# Fitting an antibody to a RelE/StbE family toxin

A tryptophan in a surface loop is the landmark of this site on a RelE/StbE family addiction module toxin from Bacteroides. A run of acidic residues follows it, and a helix lies nearby. The binder is an antibody Fv.

Target sequence: MKIQYDIEAKRQIGEIFKYGKMKFGVQTALKYKEKLREKISTLKQNPLIGNIEWLLTDEEHEYRFLLVKPYKIIYSIKGDIIRIHLFWHIHRNPDILKDYPIGVCEEVSPYGKM

Starting Fv: VH: QVQLQESGPGLVKPSETLSLTCTVSGFDISRAFLHWVRQAPGKGLEWLGVIYRASLIYYNTPFTSRLTISVDTSKNQFSLKLSSVTAADTAVYYCARSPLMALYHWGQGTLVTVSS VL: EIVLTQSPDFQSVTPKEKVTITCRASQSVYSFLHWYQQKPDQSPKLLIKHAKTLASGIPSRFSGSGSGTDFTLTINSLEAEDAATYYCQQGLEFPLTFGQGTKLEIK

Co-folded model of the target and the binder:
């Protein structure tokens, strides 16, 4: 299984790190970033371990998440690729999540790495 | 064009297992959110559980020990089994389908009476 | 679990009048609140989804409002065919829960 980050997910990791560095210092921000990476890497061995994200999932698209508080790591599986779509703060209004334009950049960029 | 139809015995004896089938058409049962909801005579609606993609199941808390929901994709059917029934389980039973947790399509309902 | 409380339990209404039914959630459900109409001896029918959006084929005299914990279903000019029981339902989280219902009768 390969892990592939959407452009939006890469941008959000950068924002999370920048905020964490400013608020809590570089070492805390690095620890948290590593915690995110380690959690995501568990998907390589068990891609179905995340709970279903019911607010995004429909009959055509299944979305799952891993929890590293305060963020949900929203992902999906297509063939042998695990796509990391976004990092969602658990206290954000879920109406915004329901309407989030997931995967738009991936249709334009088939190599969705960034 | 979406259709859901409940079927099964209308009378079940106390302590036995209530067994119902919902036959569906007009959508892919293997991808669907399929729910059971019941309504006791003169009472409100009670959500029993959901099966998603023929495999992931959530039961309402009071029913976790007695309720089984399953799917037979080859027959376009999903089923409810409720064990150890009492008179409190007398109700109209509905099957329903939802995306995004709103119940768009409902079967016509079937009355099940639990009586000696 | 999220408890939904409707008001009133019962209402007898003259045709052509405006009817208002309320639903209060025990915690915020944001906009994940739906309304159903159930006529005697019929299955429920989705009336309004996501607090405010009319379901397909529903007459424009029906409207929904609210977000968070307080929601309202409005029938602007009641018709005889609107005699039914109305339920709210939250779709934010499992278990899905319904309000206790509001029965409307025609005077």
């Amino acid at each position: 299984m390969k892990i592939q980050y959407d452009i939006e997910a890469k941008r959000q990791i950068g924002e999370i790190f920048k905020y964490g560095k400013m608020k809590f210092g570089v070492q805390t921000a690095l620890k948290y970033k590593e915690k995110l990476r380690e959690k995501i890497s568990t998907l390589k061995q068990n891609p179905l371990i995340g709970n279903i994200e019911w607010l995004l999932t429909d009959e055509e698209h299944e979305y799952r998440f891993l929890l590293v508080k305060p963020y949900k790591i929203i992902y999906s599986i297509k063939g042998d690729i695990i796509r990391i779509h976004l990092f969602w703060h658990i206290h954000r209004n879920p109406d915004i999540l329901k309407d989030y334009p997931i995967g738009v950049c991936e249709e334009v960029s088939p190599y969705g790495k960034m | 064009q979406v259709q859901l139809q409940e079927s099964g015995p209308g009378l079940v004896k106390p302590s036995e297992t209530l067994s119902l089938t919902c036959t569906v058409s007009g959508f892919d049962i293997s991808r669907a959110f399929l729910h059971w909801v019941r309504q006791a005579p003169g009472k409100g609606l009670e959500w029993l559980g959901v099966i998603y993609r023929a495999s992931l199941i959530y039961y309402n808390t009071p029913f976790t020990s007695r309720l089984t929901i399953s799917v037979d994709t080859s027959k376009n059917q999903f089923s409810l089994k409720l064990s150890s029934v009492t008179a409190a389980d007398t109700a109209v039973y509905y099957c329903a389908r939802s995306p995004l947790m709103a119940l768009y399509h409902w079967g016509q309902g079937t009355l099940v009476t639990v009586s000696s | 679990e999220i408890v939904l409380t409707q008001s009133p339990d019962f209402q007898s209404v003259t045709p052509k009048e405006k009817v208002t039914i309320t639903c209060r959630a025990s915690q915020s459900v944001y906009s994940f609140l739906h309304w159903y109409q159930q006529k005697p001896d019929q299955s429920p029918k989705l009336l309004i989804k996501h607090a405010k959006t009319l379901a397909s084929g529903i007459p424009s005299r029906f409207s929904g409002s609210g977000s968070g914990t307080d929601f309202t279903l409005t029938i602007n000019s009641l018709e005889a065919e609107d005699a039914a029981t109305y339920y709210c339902q939250q779709g934010l989280e499992f278990p899905l829960t319904f309000g206790q219902g509001t029965k409307l009768e025609i005077k």

All structures here are computed, and every effect on binding is a model's judgment of the predicted interface, not a measurement.

Antibody residues are marked HC (heavy chain) or LC (light chain) and numbered sequentially along each chain; unmarked residues belong to the target. At the start, the heavy chain covers the stretch from Ile52 to Glu62, the light chain meets the helix around Pro94, and both touch Trp54. Each candidate is built on the baseline, the best design so far, and compared with it.

## LC Y30V

Can a small, branched valine stand in for this CDR-L1 tyrosine?

The candidate is expected to be a much weaker binder and is dropped. LC Tyr30 rests against Asn93 and Pro94, where the helix begins. Valine may be too short to cover them, but the model finds no reliable binding arrangement to inspect.

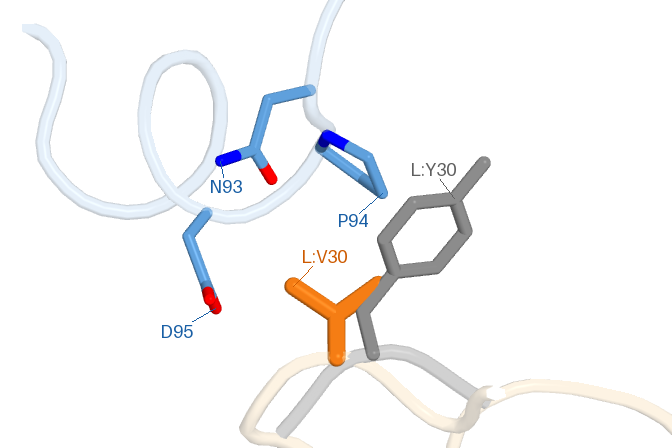
LC Y30V beside Asn93, Pro94 and Asp95, with the old side chain gray, the new one orange and target residues blue. Dashes in these pictures mark polar contacts in a single prediction; a bond that most other predictions lack is treated as absent in the text.

## HC R97K and LC F94Y

What do two conservative replacements, in CDR-H3 and CDR-L3, do together?

They are predicted to destabilize the complex greatly, so the baseline stays. HC Arg97 forms a salt bridge with Glu59, and LC Phe94 lies against Trp54. Lysine's shorter reach or tyrosine's added hydroxyl could be responsible, but the candidate's placement is uncertain and the two cannot be separated.

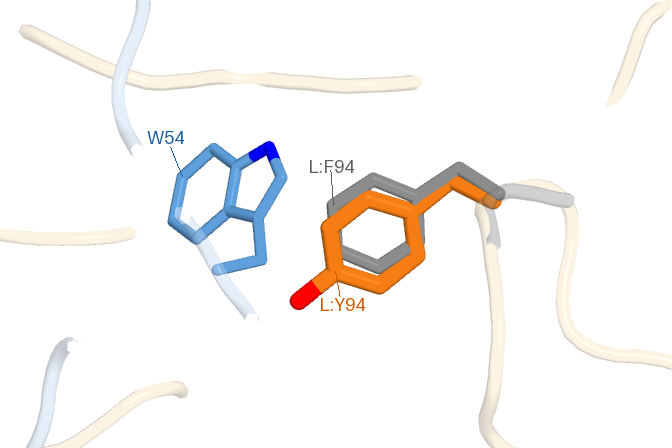
LC F94Y near Trp54, overlaid on the baseline pose.

## LC Y30L

Does leucine, larger than valine, serve at this CDR-L1 position?

A much weaker binder is again expected, and the tyrosine stays. The model cannot settle on a complex. Hydrophobic character alone seems not to reproduce the fit of a flat ring against Asn93 and Pro94.

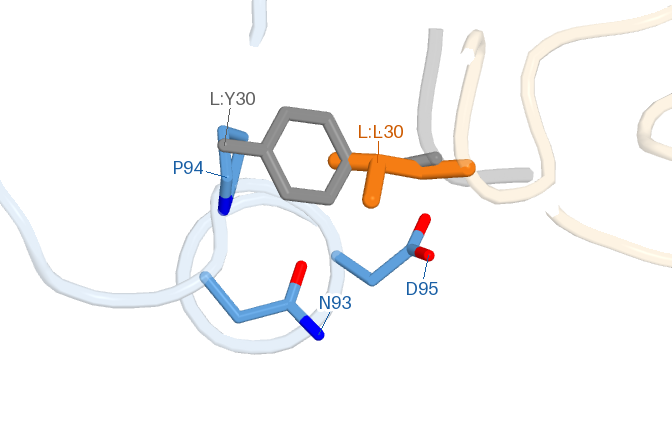
LC Y30L with Asn93, Pro94 and Asp95.

## HC A32H and HC Y52R

How does the Fv fare with histidine in CDR-H1 and arginine in CDR-H2?

The pair is predicted to destabilize the complex severely and is discarded. HC Ala32 only grazes Glu59, whereas HC Tyr52 contacts Ile52, Trp54 and Thr57 and hydrogen-bonds to Glu62. No dependable structure emerges. Losing the ring may cost more than a positive charge repays, or histidine may crowd its surroundings.

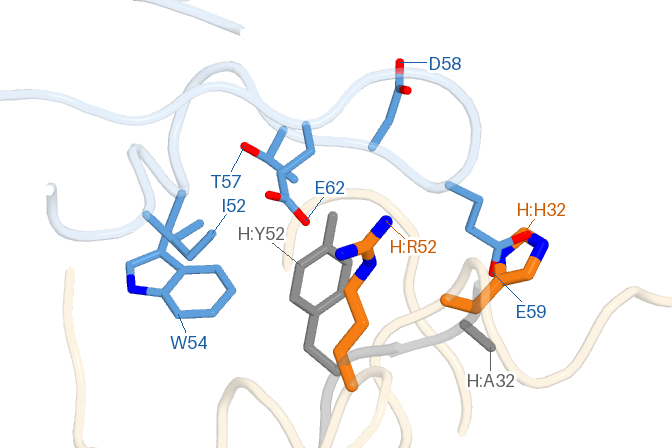
HC Y52R and HC A32H laid onto the baseline pose, among Ile52, Trp54, Thr57, Glu59 and Glu62.

## LC Y30N

What if the CDR-L1 tyrosine becomes a small, polar asparagine?

This candidate is expected to be a far weaker binder and is not kept. LC Asn30 still touches Pro94 and trades packing against Asn93 for a hydrogen bond to it. However, the Fv shifts: HC Phe33 leaves Asp58, HC Tyr52 leaves Trp54, and HC Arg53 loses its hydrogen bond to the Glu59 backbone. Together with valine and leucine, this suggests that the tyrosine helps position the whole antibody.

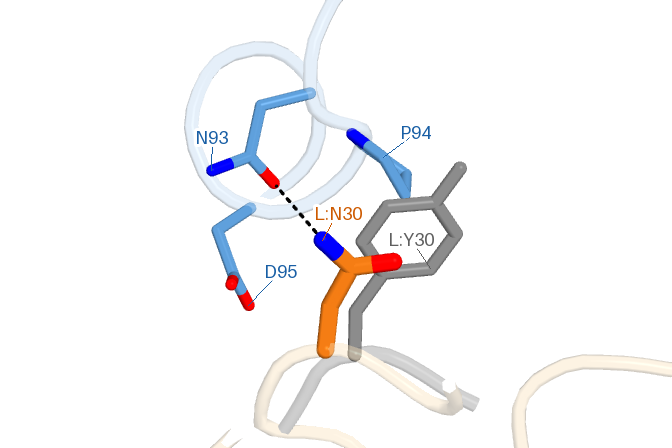
LC Y30N next to Asn93, Pro94 and Asp95.

## HC R31Y

What comes of exchanging a CDR-H1 charge for an aromatic ring?

The replacement is predicted to destabilize the complex sharply, and arginine is retained. HC Arg31 lies along Glu59 and forms a salt bridge with Glu60. The new contacts are uncertain, but neutral tyrosine cannot pair charges with this acidic loop, a plausible cause.

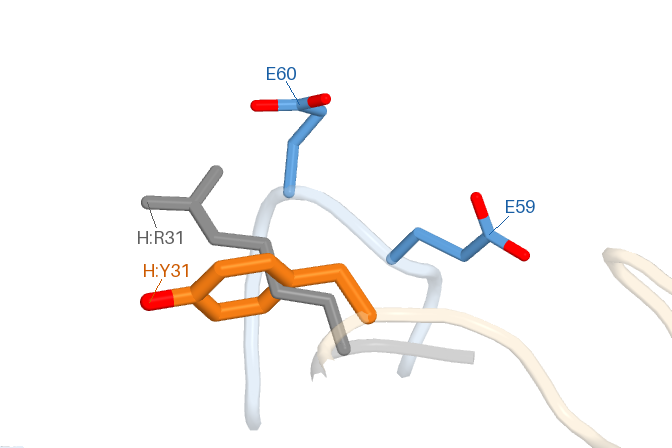
HC R31Y superimposed on the baseline pose, with Glu59 and Glu60.

## LC F94I

Can isoleucine do the work of phenylalanine in CDR-L3?

The result is expected to be a much weaker binder, leaving the baseline unchanged. LC Phe94 meets Trp54, while the candidate cannot be placed with confidence. A branched side chain probably matches the flat indole less well than a ring does.

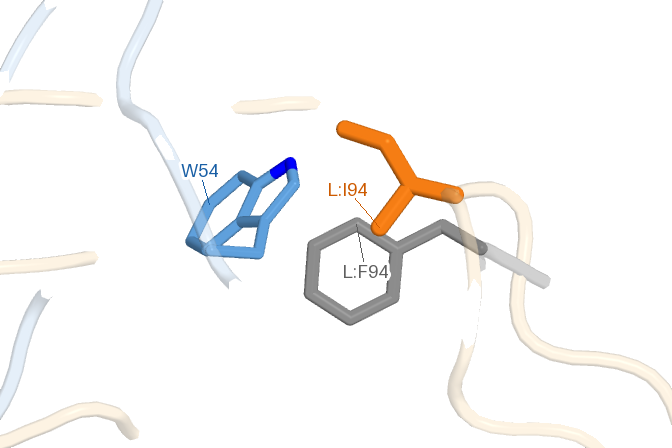
LC F94I beside Trp54.

## HC F33N and LC S31M

What happens when CDR-H1 gains an asparagine and CDR-L1 a methionine?

Together they are predicted to destabilize the complex greatly, and neither is kept. HC Phe33 covers Trp54, Thr57 and Asp58, and LC Ser31 hydrogen-bonds to Asp95 through both backbone and side chain. Losing either the ring or the hydroxyl could matter, and there is no trustworthy structure to help decide.

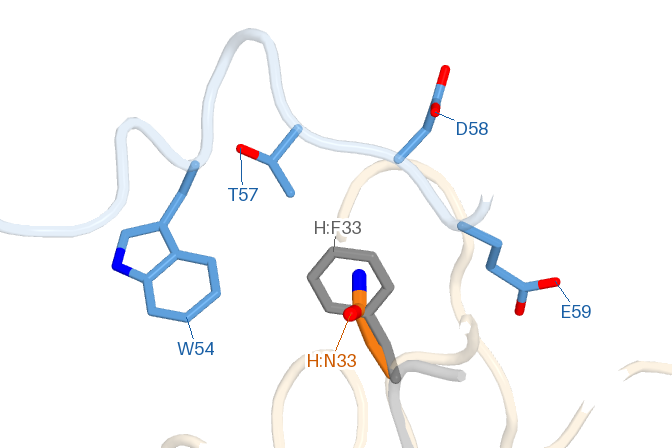
HC F33N on the baseline pose, near Trp54, Thr57, Asp58 and Glu59.

## HC P99R

How does arginine compare with proline in CDR-H3?

It is predicted to stabilize the complex, and this candidate becomes the baseline. HC Pro99 has no consistent contact with the target, whereas HC Arg99 forms a salt bridge with Asp58. Pairing another charge on the acidic loop apparently outweighs the loss of the hydrogen bond from HC Arg53 to the Glu59 backbone.

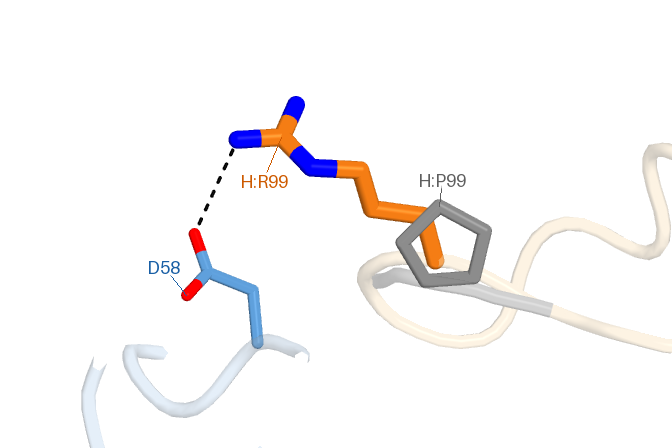
HC P99R with Asp58.

## HC Y52D

Does aspartate suit the place of the CDR-H2 tyrosine?

A far weaker binder is expected, so the replacement is rejected. The ring that spans Ile52, Trp54 and Thr57 is gone, as is the hydroxyl that bonds to Glu62. The model gives no clear arrangement, but a carboxylate here would probably also repel Glu62.

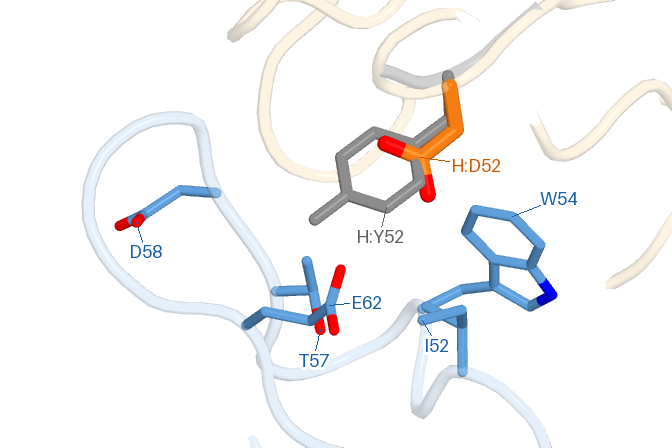
HC Y52D overlaid on the baseline pose, with Ile52, Trp54, Thr57, Asp58 and Glu62.

## HC M101H and LC G91S

What follows from putting histidine in CDR-H3 and serine in CDR-L3?

The candidate is expected to be a much stronger binder, and both replacements join HC P99R in the baseline. Beforehand, HC Met101 only brushes Trp54, and LC Gly91 only brushes Leu55. Now HC His101 hydrogen-bonds to the backbone of Trp54 and Leu55 and nestles against both residues and Lys98. LC Ser91 adds a hydrogen bond from its backbone to Trp54.

Elsewhere, HC Ser55 gains contact with Ile52 and a hydrogen bond to Arg64, and HC Arg99 settles against Glu59. HC Tyr52 and HC Tyr58 leave Trp54, and HC Phe33 leaves Asp58. Directional hydrogen bonds plausibly anchor the loop better than glancing contacts, though neither replacement can take the credit alone.

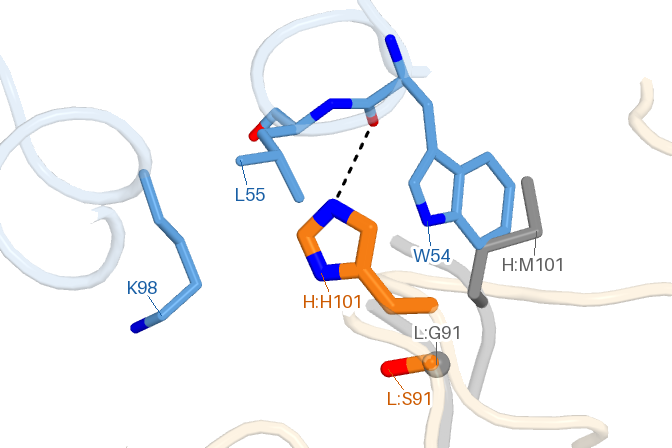
HC M101H and LC G91S around Trp54, Leu55 and Lys98.

## HC H101I

Can hydrophobic isoleucine take over from the new CDR-H3 histidine?

It is predicted to destabilize the complex severely, and histidine remains. No reliable placement is found. Isoleucine's side chain cannot hydrogen-bond to the backbone of Trp54 or Leu55, which suggests that this position needs more than bulk.

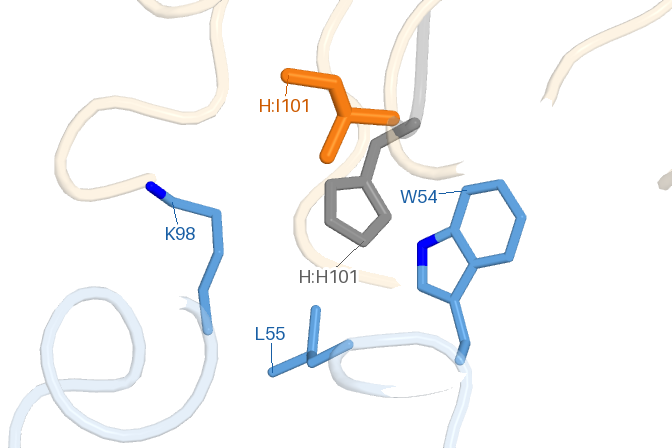
HC H101I laid onto the baseline pose, beside Trp54, Leu55 and Lys98.

## LC F32A

What does trimming a CDR-L1 phenylalanine to alanine do?

The trimmed candidate is expected to be a weaker binder and is set aside. LC Phe32 touches Leu55, Pro94, Asp95 and Lys98, while alanine holds none of them steadily. HC His101 and LC His50 also lose Lys98, and LC Leu92 loses Pro94, although LC Leu96 gains Trp54. The ring seems to bridge loop and helix while supporting its neighbours.

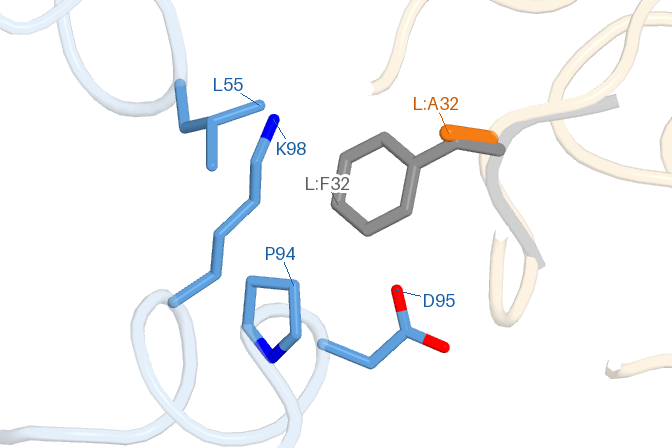
LC F32A among Leu55, Pro94, Asp95 and Lys98.

## LC Y30K and LC F94L

How do lysine in CDR-L1 and leucine in CDR-L3 compare with two aromatics?

They are predicted to destabilize the complex greatly, so both rings stay. LC Lys30 keeps Pro94 but loses Asn93, and LC Leu94 still meets Trp54. At Glu59, HC Arg99 gains a salt bridge while HC Arg31 loses a hydrogen bond to the backbone. These modest changes do not fully explain so large an effect.

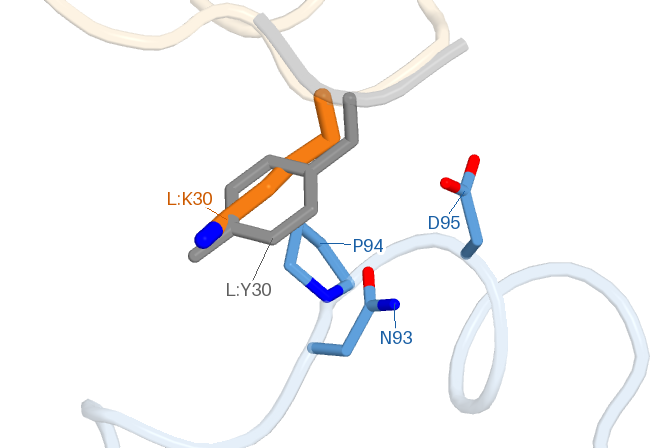
LC Y30K near Asn93, Pro94 and Asp95.

## LC S31Y and LC L92M

What is the effect of a bulky tyrosine in CDR-L1 with a flexible methionine in CDR-L3?

A much weaker binder is expected, and the baseline holds. LC Tyr31 reaches Lys98 and Tyr111 but gives up serine's hydrogen bonds to Asp95. LC Met92 touches Leu55, whereas leucine touches Pro94. Also lost are the contacts of LC Phe32 with Asp95, HC His101 with Lys98 and HC Ser55 with Arg64. The new packing probably cannot repay the lost polar bonds, though either replacement may contribute.

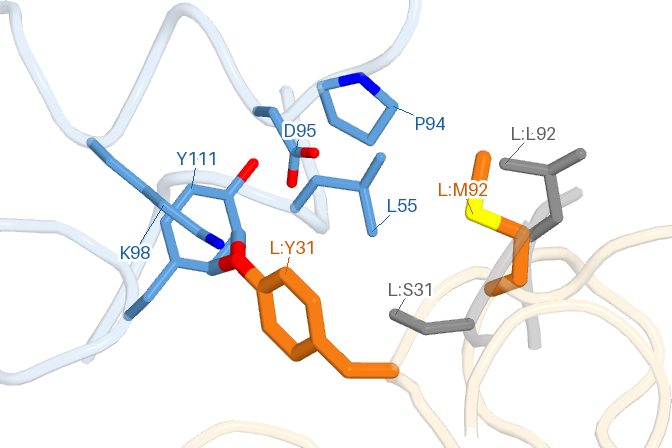
LC S31Y and LC L92M with Leu55, Pro94, Asp95, Lys98 and Tyr111.

## HC H101K and LC S91G

What if CDR-H3 takes a lysine while CDR-L3 returns to glycine?

The combination is predicted to destabilize the complex sharply and is not adopted. HC Lys101 touches only Trp54, without histidine's hydrogen bonds, and LC Gly91 lacks serine's bond to Trp54. HC Ser55 lets go of Ile52 and Arg64, and HC Arg99 of Glu59. Some packing returns, including HC Tyr52 against Trp54, but it seems a poor substitute for the hydrogen bonds.

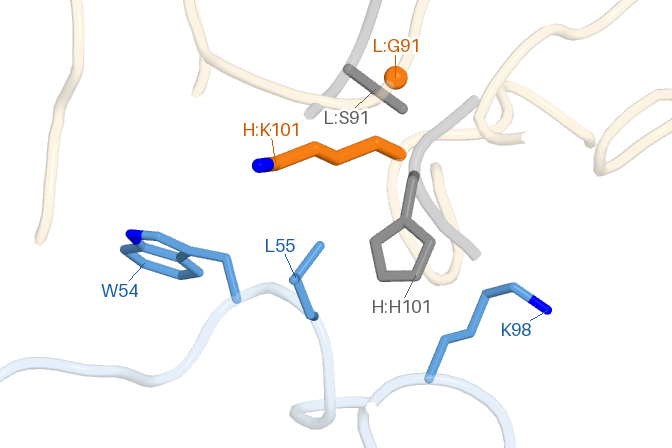
HC H101K and LC S91G beside Trp54, Leu55 and Lys98.

## The design with HC P99R, HC M101H and LC G91S

The best design carries these three replacements and is expected to be a much stronger binder than the starting Fv. Its interface is predicted with confidence.

Final Fv: VH: QVQLQESGPGLVKPSETLSLTCTVSGFDISRAFLHWVRQAPGKGLEWLGVIYRASLIYYNTPFTSRLTISVDTSKNQFSLKLSSVTAADTAVYYCARSRLHALYHWGQGTLVTVSS VL: EIVLTQSPDFQSVTPKEKVTITCRASQSVYSFLHWYQQKPDQSPKLLIKHAKTLASGIPSRFSGSGSGTDFTLTINSLEAEDAATYYCQQSLEFPLTFGQGTKLEIK

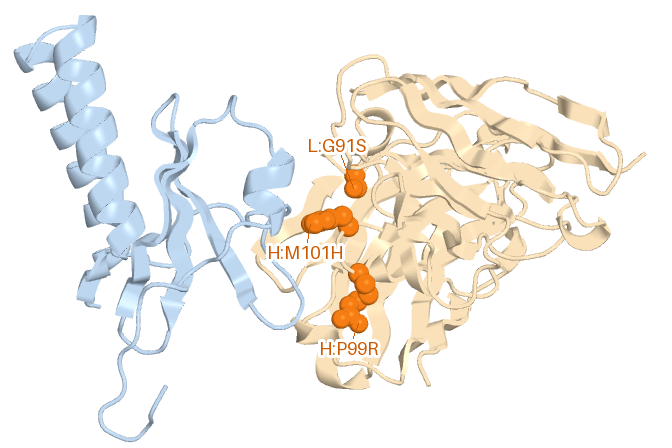
The whole final complex, with the target pale blue, the binder pale orange and side chains that differ from the start as orange spheres.

## What does this target want from a binder?

At Trp54 and Leu55, the predictions favor hydrogen bonds surrounded by aromatic packing: HC His101 with LC Ser91, flanked by HC Phe33, LC Phe32 and LC Phe94. At the helix, they favor the rings of LC Tyr30 and LC Phe32 against Pro94, with small, polar LC Ser31 facing Asp95.

Along the acidic stretch, they favor arginines at HC positions 31 and 99, both of which lie against Glu59 in the final model. HC Arg97 and HC Arg53 supply salt bridges to Glu59 and Glu62, and HC Tyr52 both packs and hydrogen-bonds at Glu62. The evidence is less direct for HC Phe33, HC Arg97, LC Ser31 and LC Ser91, which change only in pairs, and HC Arg53 is never varied.

The predictions disfavor trading interface rings for aliphatic or small polar side chains, placing a negative charge near Glu62, and giving up the histidine that grips the loop's backbone.